Substitutions in a nanobody against PTS transporter subunit IIB

The starting design is a 120-residue nanobody directed at the PTS glucose/sucrose transporter subunit IIB from Actinomycetes. All structures and binding effects described here are inferred by computation, and none has been observed in an experiment.

Target sequence: MTTAQPAPPYPGDKYQATAAVLRDLLGGSGNITALEHCVTRLRLSLTERSLVNDTALRDHPAVLGVLERDTFQIIVGPAAVAPLTAALRHLLGPDADS

Starting design: QVQLVESGGGVVQPGRSLRLSCAASGFTFENTNMGWYRQAPGKQRELVASIQVDTGATNYADSVKGRFTISRDNSKNTMYLQMNSLKPEDTAVYYCAKWFFRSGRLHMYWGQGTQVTVSS

Co-folded model of the target and the binder:
């Protein structure tokens, strides 16, 4: 038995699309060496800071702010942080035959 | 075993082109993020170009945008770097790399490198 329409996008699909955009704005998967999160922020380590597209990143609707301290931090808010981190982690680690 | 073997380096005059190849084996090539890095004498290794397996999206260092093009051919398990309009500052050892992200950390595999020298 098949449906006439595909299932509606899961909320994770929206986060997958956002994660792919953010990854590219951050210089691609090879530029991101570590990823964690806290309550409202993604916390990243980058190899080459100059690969970040600062203007596009700060203008992205999902990005509420950017902080740079010991790590590169992107404020995305308490609702988005966990699913967006999970989506990013998934996108950064495609290795089916490790 | 993972193997990444670069070729195509050489000595060329400014303004010329080279095409680097990275022959890959020991992993599922089409499902793996890959890219090119380079290291000039006395400098740290830097990302030159990468291609995302999921979208095909490319990323380039500002210093090479418009001159270098990364591509891959899944039927030959080979990644390429077309380097046009070469400049003396492009002189470096060029490395093929693959990586994956696990437990919040990036894990890198490197080829042996191929020398590119741009001099008059």
């Amino acid at each position: 038995m098949t449906t006439a329409q595909p299932a509606p996008p899961y909320p994770g699909d929206k986060y997958q699309a956002t994660a792919a955009v953010l990854r590219d704005l951050l210089g691609g998967s090879g530029n991101i060496t570590a990823l964690e999160h806290c309550v409202t922020r993604l916390r990243l380590s980058l190899t080459e800071r100059s690969l970040v597209n600062d203007t596009a990143l700060r203008d992205h609707p999902a990005v509420l702010g950017v902080l740079e301290r010991d790590t590169f931090q992107i404020i995305v808010g308490p609702a988005a942080v966990a699913p967006l981190t999970a989506a990013l982690r998934h996108l950064l680690g495609p290795d089916a035959d490790s | 075993q993972v193997q990444l073997v670069e070729s195509g380096g050489g000595v060329v005059q400014p303004g010329r082109s080279l095409r680097l190849s990275c022959a890959a084996s020991g992993f599922t090539f089409e499902n793996t993020n890959m890219g090119w890095y380079r290291q000039a004498p006395g400098k740290q290794r830097e990302l030159v170009a990468s291609i995302q397996v999921d979208t095909g999206a490319t990323n380039y260092a500002d210093s090479v945008k418009g001159r270098f093009t990364i591509s891959r051919d899944n039927s030959k398990n080979t990644m390429y770097l077309q380097m046009n309009s070469l400049k003396p500052e492009d002189t470096a050892v060029y490395y093929c790399a693959k990586w994956f992200f696990r437990s919040g950390r990036l894990h890198m595999y490197w080829g042996q490198g191929t020398q590119v020298t741009v001099s008059s």

Residues are numbered sequentially along each chain, without an antibody numbering scheme. In the starting model, the binder's CDR3 lies along target residues 29 to 35. Its G104 and L106 form backbone hydrogen bonds with the target's strand residues L35 and T33, while its W99 and F101 rest on the neighboring surface. CDR2 meets the target's helical residues R23 and S29, and framework Y37 hydrogen bonds to the backbone of target G30. Binder T28, V53, F100 and R102 touch the target's C-terminal tail. Each mutant is compared with the reference, meaning the best design so far, which at first is this one.

1. F101I replaces a CDR3 phenylalanine that lies against target I32, A34, L35 and L92. The substitution is predicted to impair binding, and F101 stays. The mutant cannot be placed reliably on the target, so its contacts are unknown. Isoleucine is also hydrophobic, but it is shorter and branches near the backbone, and it probably covers this nonpolar patch less well than a flat ring.

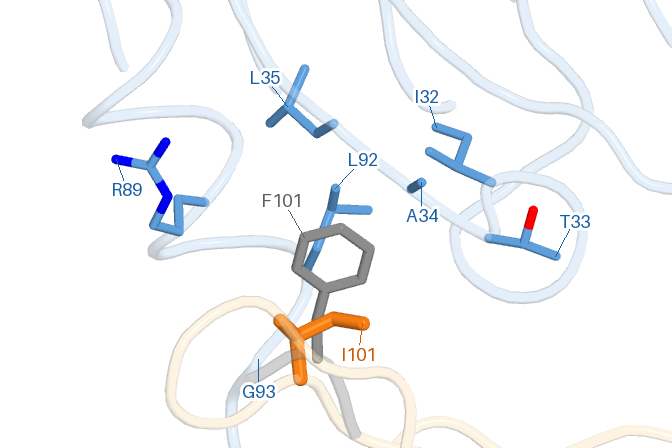
F101I laid onto the reference pose, with the old side chain in gray, the new one in orange and target residues including I32, A34, L35 and L92 in blue. Throughout, dashed lines are the polar contacts of just the one model drawn; the text counts only contacts that most of the models share.

2. W99S puts serine in place of the CDR3 tryptophan that covers target S29 and G30 and hydrogen bonds to S29. The predicted effect is negative, leaving the reference unchanged. No dependable binding geometry emerges. Serine can still form hydrogen bonds, but it offers little surface, and these small target residues may need a broad side chain lying across them.

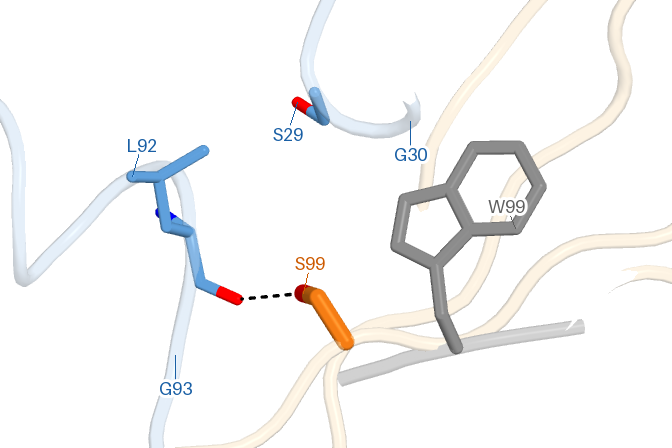
W99S beside target S29, G30, L92 and G93.

3. F101L changes the binder ring that contacts target I32, A34, L35 and L92 to leucine. This is predicted to destabilize the complex and is not carried forward. The mutant's placement is uncertain. Leucine branches farther from the backbone than isoleucine does, so early branching alone is unlikely to explain both results. What the two mutants share is the loss of the ring's size and flatness.

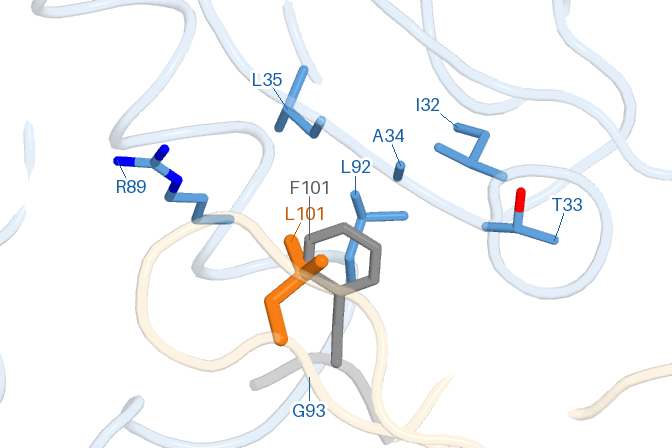
F101L among target I32, A34, L35, R89 and L92.

4. Q52Y introduces tyrosine in CDR2, where glutamine leans on target R23 and hydrogen bonds to target S29. The substitution is predicted to impair binding, so Q52 remains. The model gives no trustworthy arrangement of the two proteins. Tyrosine carries its polar group at the end of a rigid ring, which may be hard to fit where a slender, flexible glutamine reaches its partner.

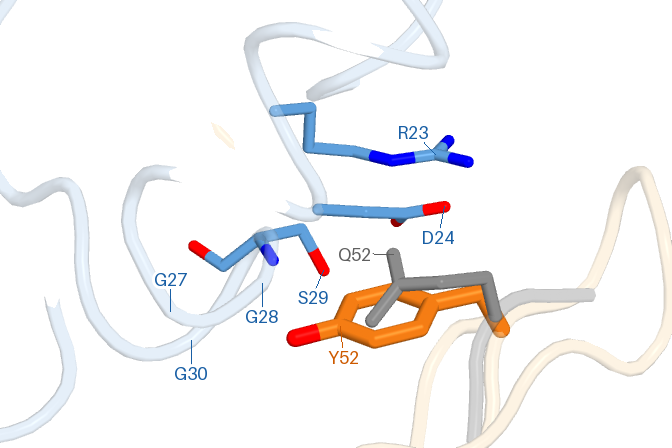
Q52Y laid onto the reference pose near target R23, D24, G28 and S29.

5. D54N turns the CDR2 aspartate that forms a salt bridge with target R23 into its neutral amide. The predicted effect is negative, and the aspartate is retained. Although the mutant's contacts cannot be assigned, the comparison is informative because asparagine has nearly the same size and shape. The likely cost is the lost attraction between a negative charge and the arginine.

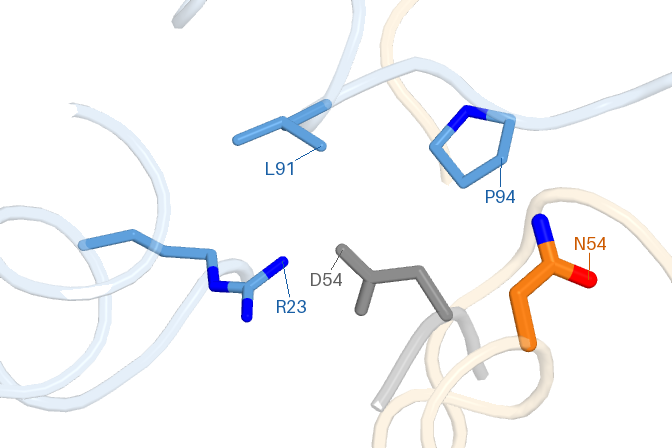
D54N laid onto the reference pose with target R23, L91 and P94.

6. A57S adds a hydroxyl to a CDR2 alanine that has no consistent contact with the target. It is predicted to improve binding, and this mutant becomes the reference. S57 hydrogen bonds to target D24. Nearby, binder Q52 gains a hydrogen bond to the backbone of target S29 and binder D54 meets target L91, while binder V53 loses contact with target P94. A small donor suits the carboxylate of D24, and the new bond plausibly helps seat CDR2 against the helix.

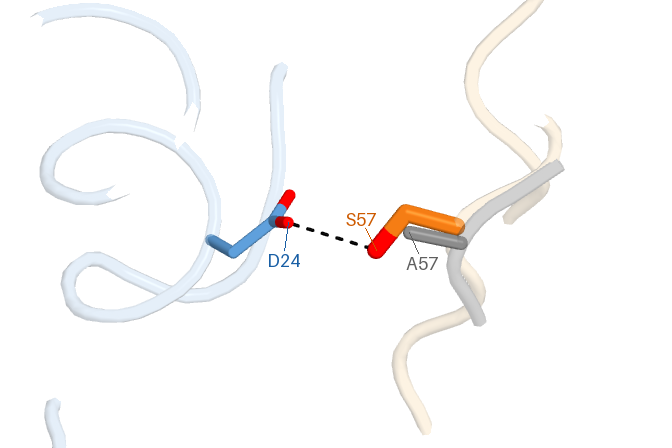
A57S next to target D24.

7. F101M replaces the CDR3 ring, which in the new reference touches target A34, L35, R89 and L92 while its backbone bonds to that of target G93. The substitution is predicted to destabilize the complex and is set aside. Methionine reaches target I32, A34, L35 and L92, and the backbone bond moves to L92. It thus occupies much the same patch, but a flexible chain probably fills the space less snugly and gives up more freedom on binding.

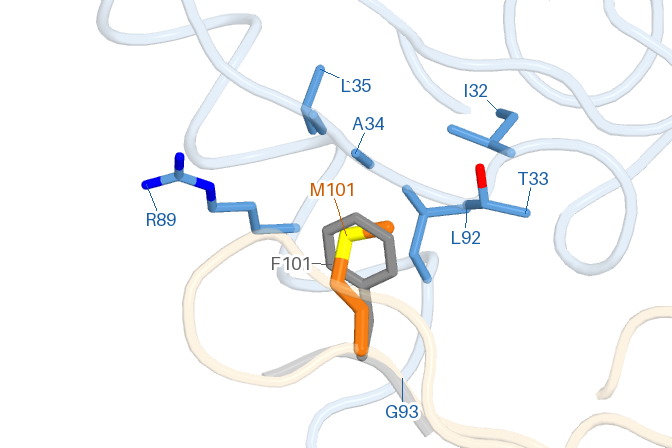
F101M with target I32, A34, L35, R89, L92 and G93.

8. Q52L places leucine where the binder's glutamine contacts target R23 and G28 and hydrogen bonds to both the side chain and the backbone of target S29. The predicted effect is strongly negative, and the reference stands. No reliable pose is found. Leucine is similar in bulk but its side chain cannot hydrogen bond, so it may cover polar target groups without giving them a partner.

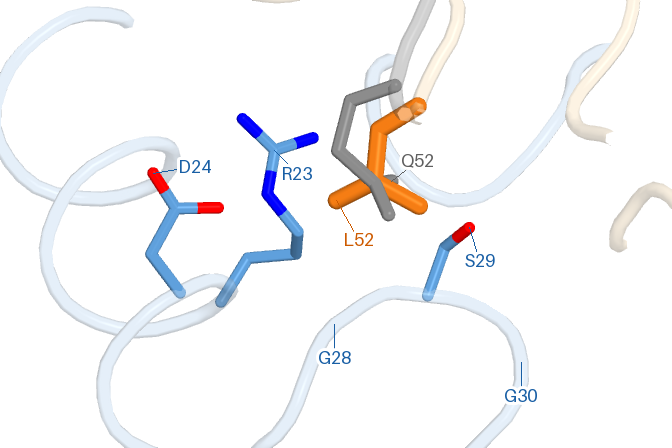
Q52L laid onto the reference pose beside target R23, G28 and S29.

9. R102E reverses the charge of a CDR3 arginine that touches target S98 in the starting design but has no lasting contact in the current reference. It is predicted to impair binding severely, so R102 is kept. The mutant has no well-defined pose, and direct contacts do not explain the result. One possibility is repulsion from D95 and D97 in the target's nearby tail, since charges interact without touching.

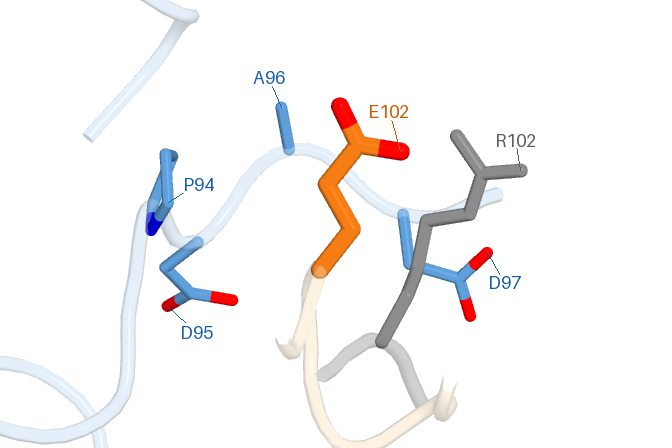
R102E near target P94, D95, A96 and D97.

10. Q52A trims away the CDR2 side chain that lies against target R23 and G28 and bonds to S29. This is predicted to destabilize the complex, and glutamine stays. Alanine only grazes R23. Binder N59 picks up target G28 and binder F101 picks up target T33, apparently without making up the loss. With aromatic, aliphatic and small replacements all disfavored, the amide's hydrogen bonding is the likeliest thing this position needs.

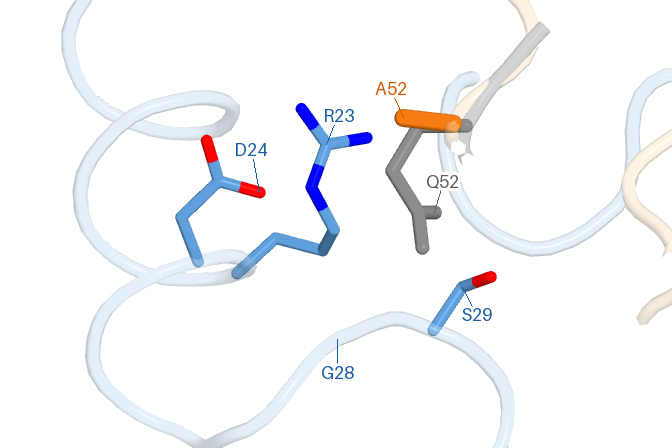
Q52A with target R23, D24, G28 and S29.

11. W99F puts a smaller aromatic ring where the binder's tryptophan lies over target S29 and G30 and hydrogen bonds to S29. The substitution is predicted to improve binding greatly, and it joins A57S in the reference. Phenylalanine still covers both residues, without the hydrogen bond. Binder N33 now contacts target S29 and binder L47 contacts target N31, while binder F100 leaves target D95. The smaller ring may let its neighbors settle closer while keeping the broad face that serine lacks.

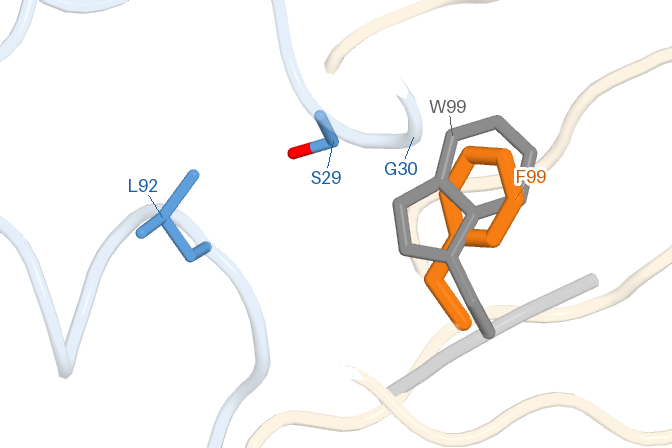
W99F beside target S29, G30 and L92.

12. K98F exchanges a lysine at the base of CDR3, which has no persistent target contact, for phenylalanine. The predicted effect is strongly negative, and the lysine is retained. The new ring finds no steady partner either, but the pose shifts. Binder D54, N59 and F99 lose their contacts with target L91, G27 and S29, respectively. Such scattered losses suggest an indirect effect, perhaps on how CDR3 is held.

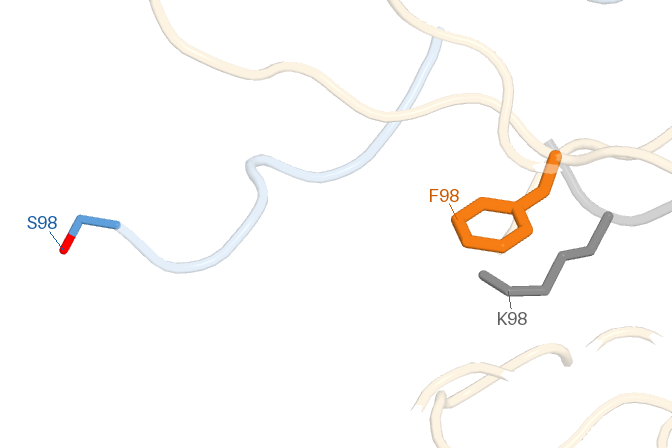
Binder substitution K98F with target S98.

13. F101I is now made in the reference carrying S57 and F99, where the phenylalanine rests on target A34, L35, R89 and L92. It is predicted to destabilize the complex greatly and is dropped. As before, the isoleucine mutant cannot be positioned with confidence. The changes elsewhere do not appear to relieve the need for a ring on this patch.

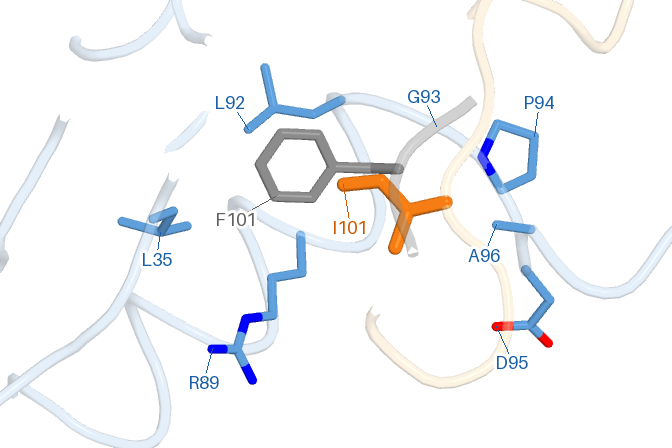
F101I laid onto the reference pose near target L35, R89, L92 and G93.

14. K98Y gives the binder tyrosine in place of the CDR3 lysine, which has no regular target partner in the reference. The substitution is predicted to impair binding severely, and K98 stays. The bound arrangement is unresolved. Adding a hydroxyl does not make a ring acceptable here, but these mutants cannot separate the cost of aromatic bulk from that of losing the positive charge.

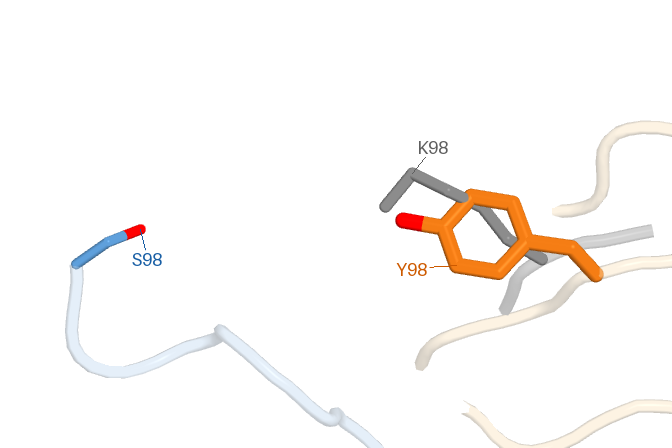
Binder substitution K98Y with target S98.

15. F100S replaces a CDR3 phenylalanine that now only brushes target G93 with serine. The predicted effect is positive, and S100 is carried forward. Serine makes no sustained target contact. Binder N31 gains a backbone hydrogen bond with target D95, and binder Q52 loses some packing against target S29. The ring seems to contribute little, and a small polar residue may suit the solvent better or leave room for the target's tail to approach CDR1.

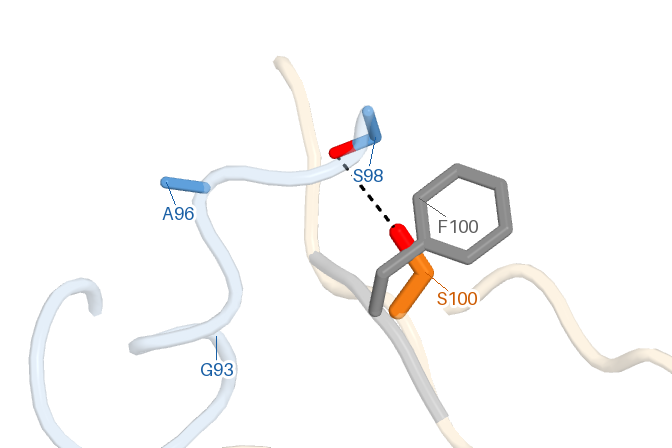
F100S near target G93, A96 and S98.

16. L106H introduces histidine where a CDR3 leucine lies against target G30 and T33 and pairs its backbone with T33. This is predicted to destabilize the complex greatly, so leucine remains. Histidine keeps those contacts, touches target I32 and hydrogen bonds to its backbone. Binder Y37 and Q52 also gain bonds to the backbone of target G30 and S29. These contacts do not account for the outcome. Possibly, stripping water from the polar ring costs more than the new bonds return.

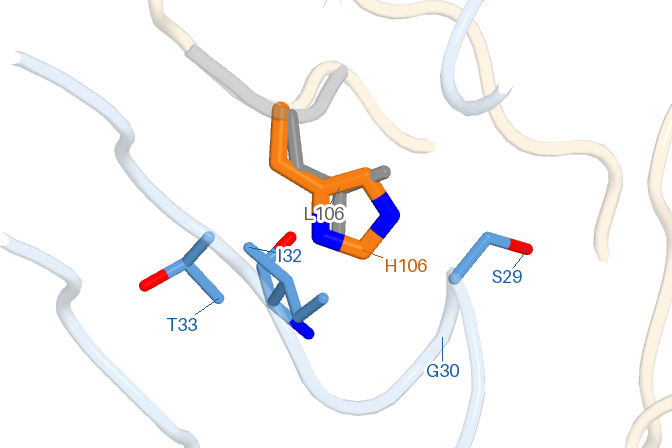
L106H with target S29, G30, I32 and T33.

The best design overall is mutant 15, which combines A57S, W99F and F100S. It is predicted to bind far better than the starting design, and its interface is modelled with confidence.

Final design: QVQLVESGGGVVQPGRSLRLSCAASGFTFENTNMGWYRQAPGKQRELVASIQVDTGSTNYADSVKGRFTISRDNSKNTMYLQMNSLKPEDTAVYYCAKFSFRSGRLHMYWGQGTQVTVSS

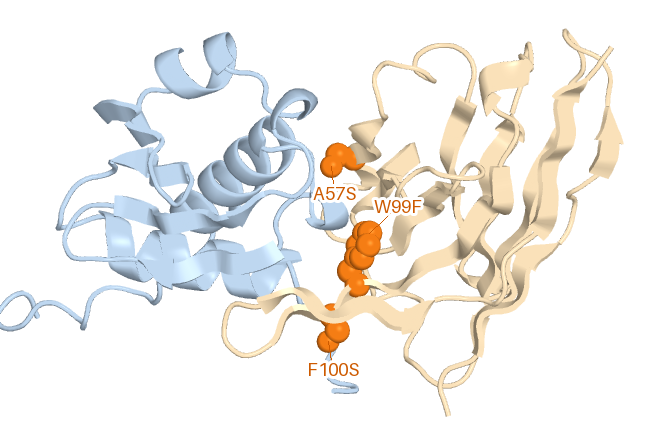
The final complex, with the target in pale blue, the binder in pale orange and the side chains introduced by A57S, W99F and F100S as orange spheres.

The predictions favor a binder whose CDR3 brings well-fitted nonpolar side chains to this target. They prefer phenylalanine at 101, over target A34, L35 and L92, to isoleucine, leucine or methionine. At 99, over target S29 and G30, phenylalanine does better than tryptophan, and serine does worse. Leucine is preferred to histidine at 106, which together with G104 pairs with the backbone of the target strand. Position 100 makes little contact and favors a small polar serine over a ring.

In CDR2 the predictions favor matched polar groups: glutamine at 52 for target R23 and S29, a negative charge at 54 for R23, and a small hydroxyl at 57 for target D24. They also favor keeping the positive residues at 98 and 102 in CDR3. In the final model, binder K98 forms a salt bridge with target D95, as does the untested binder R105 with target E36. The changes to avoid are removing the amide at 52, neutralizing 54, placing an aromatic ring at 98 and putting an acid at 102 near the target's acidic tail.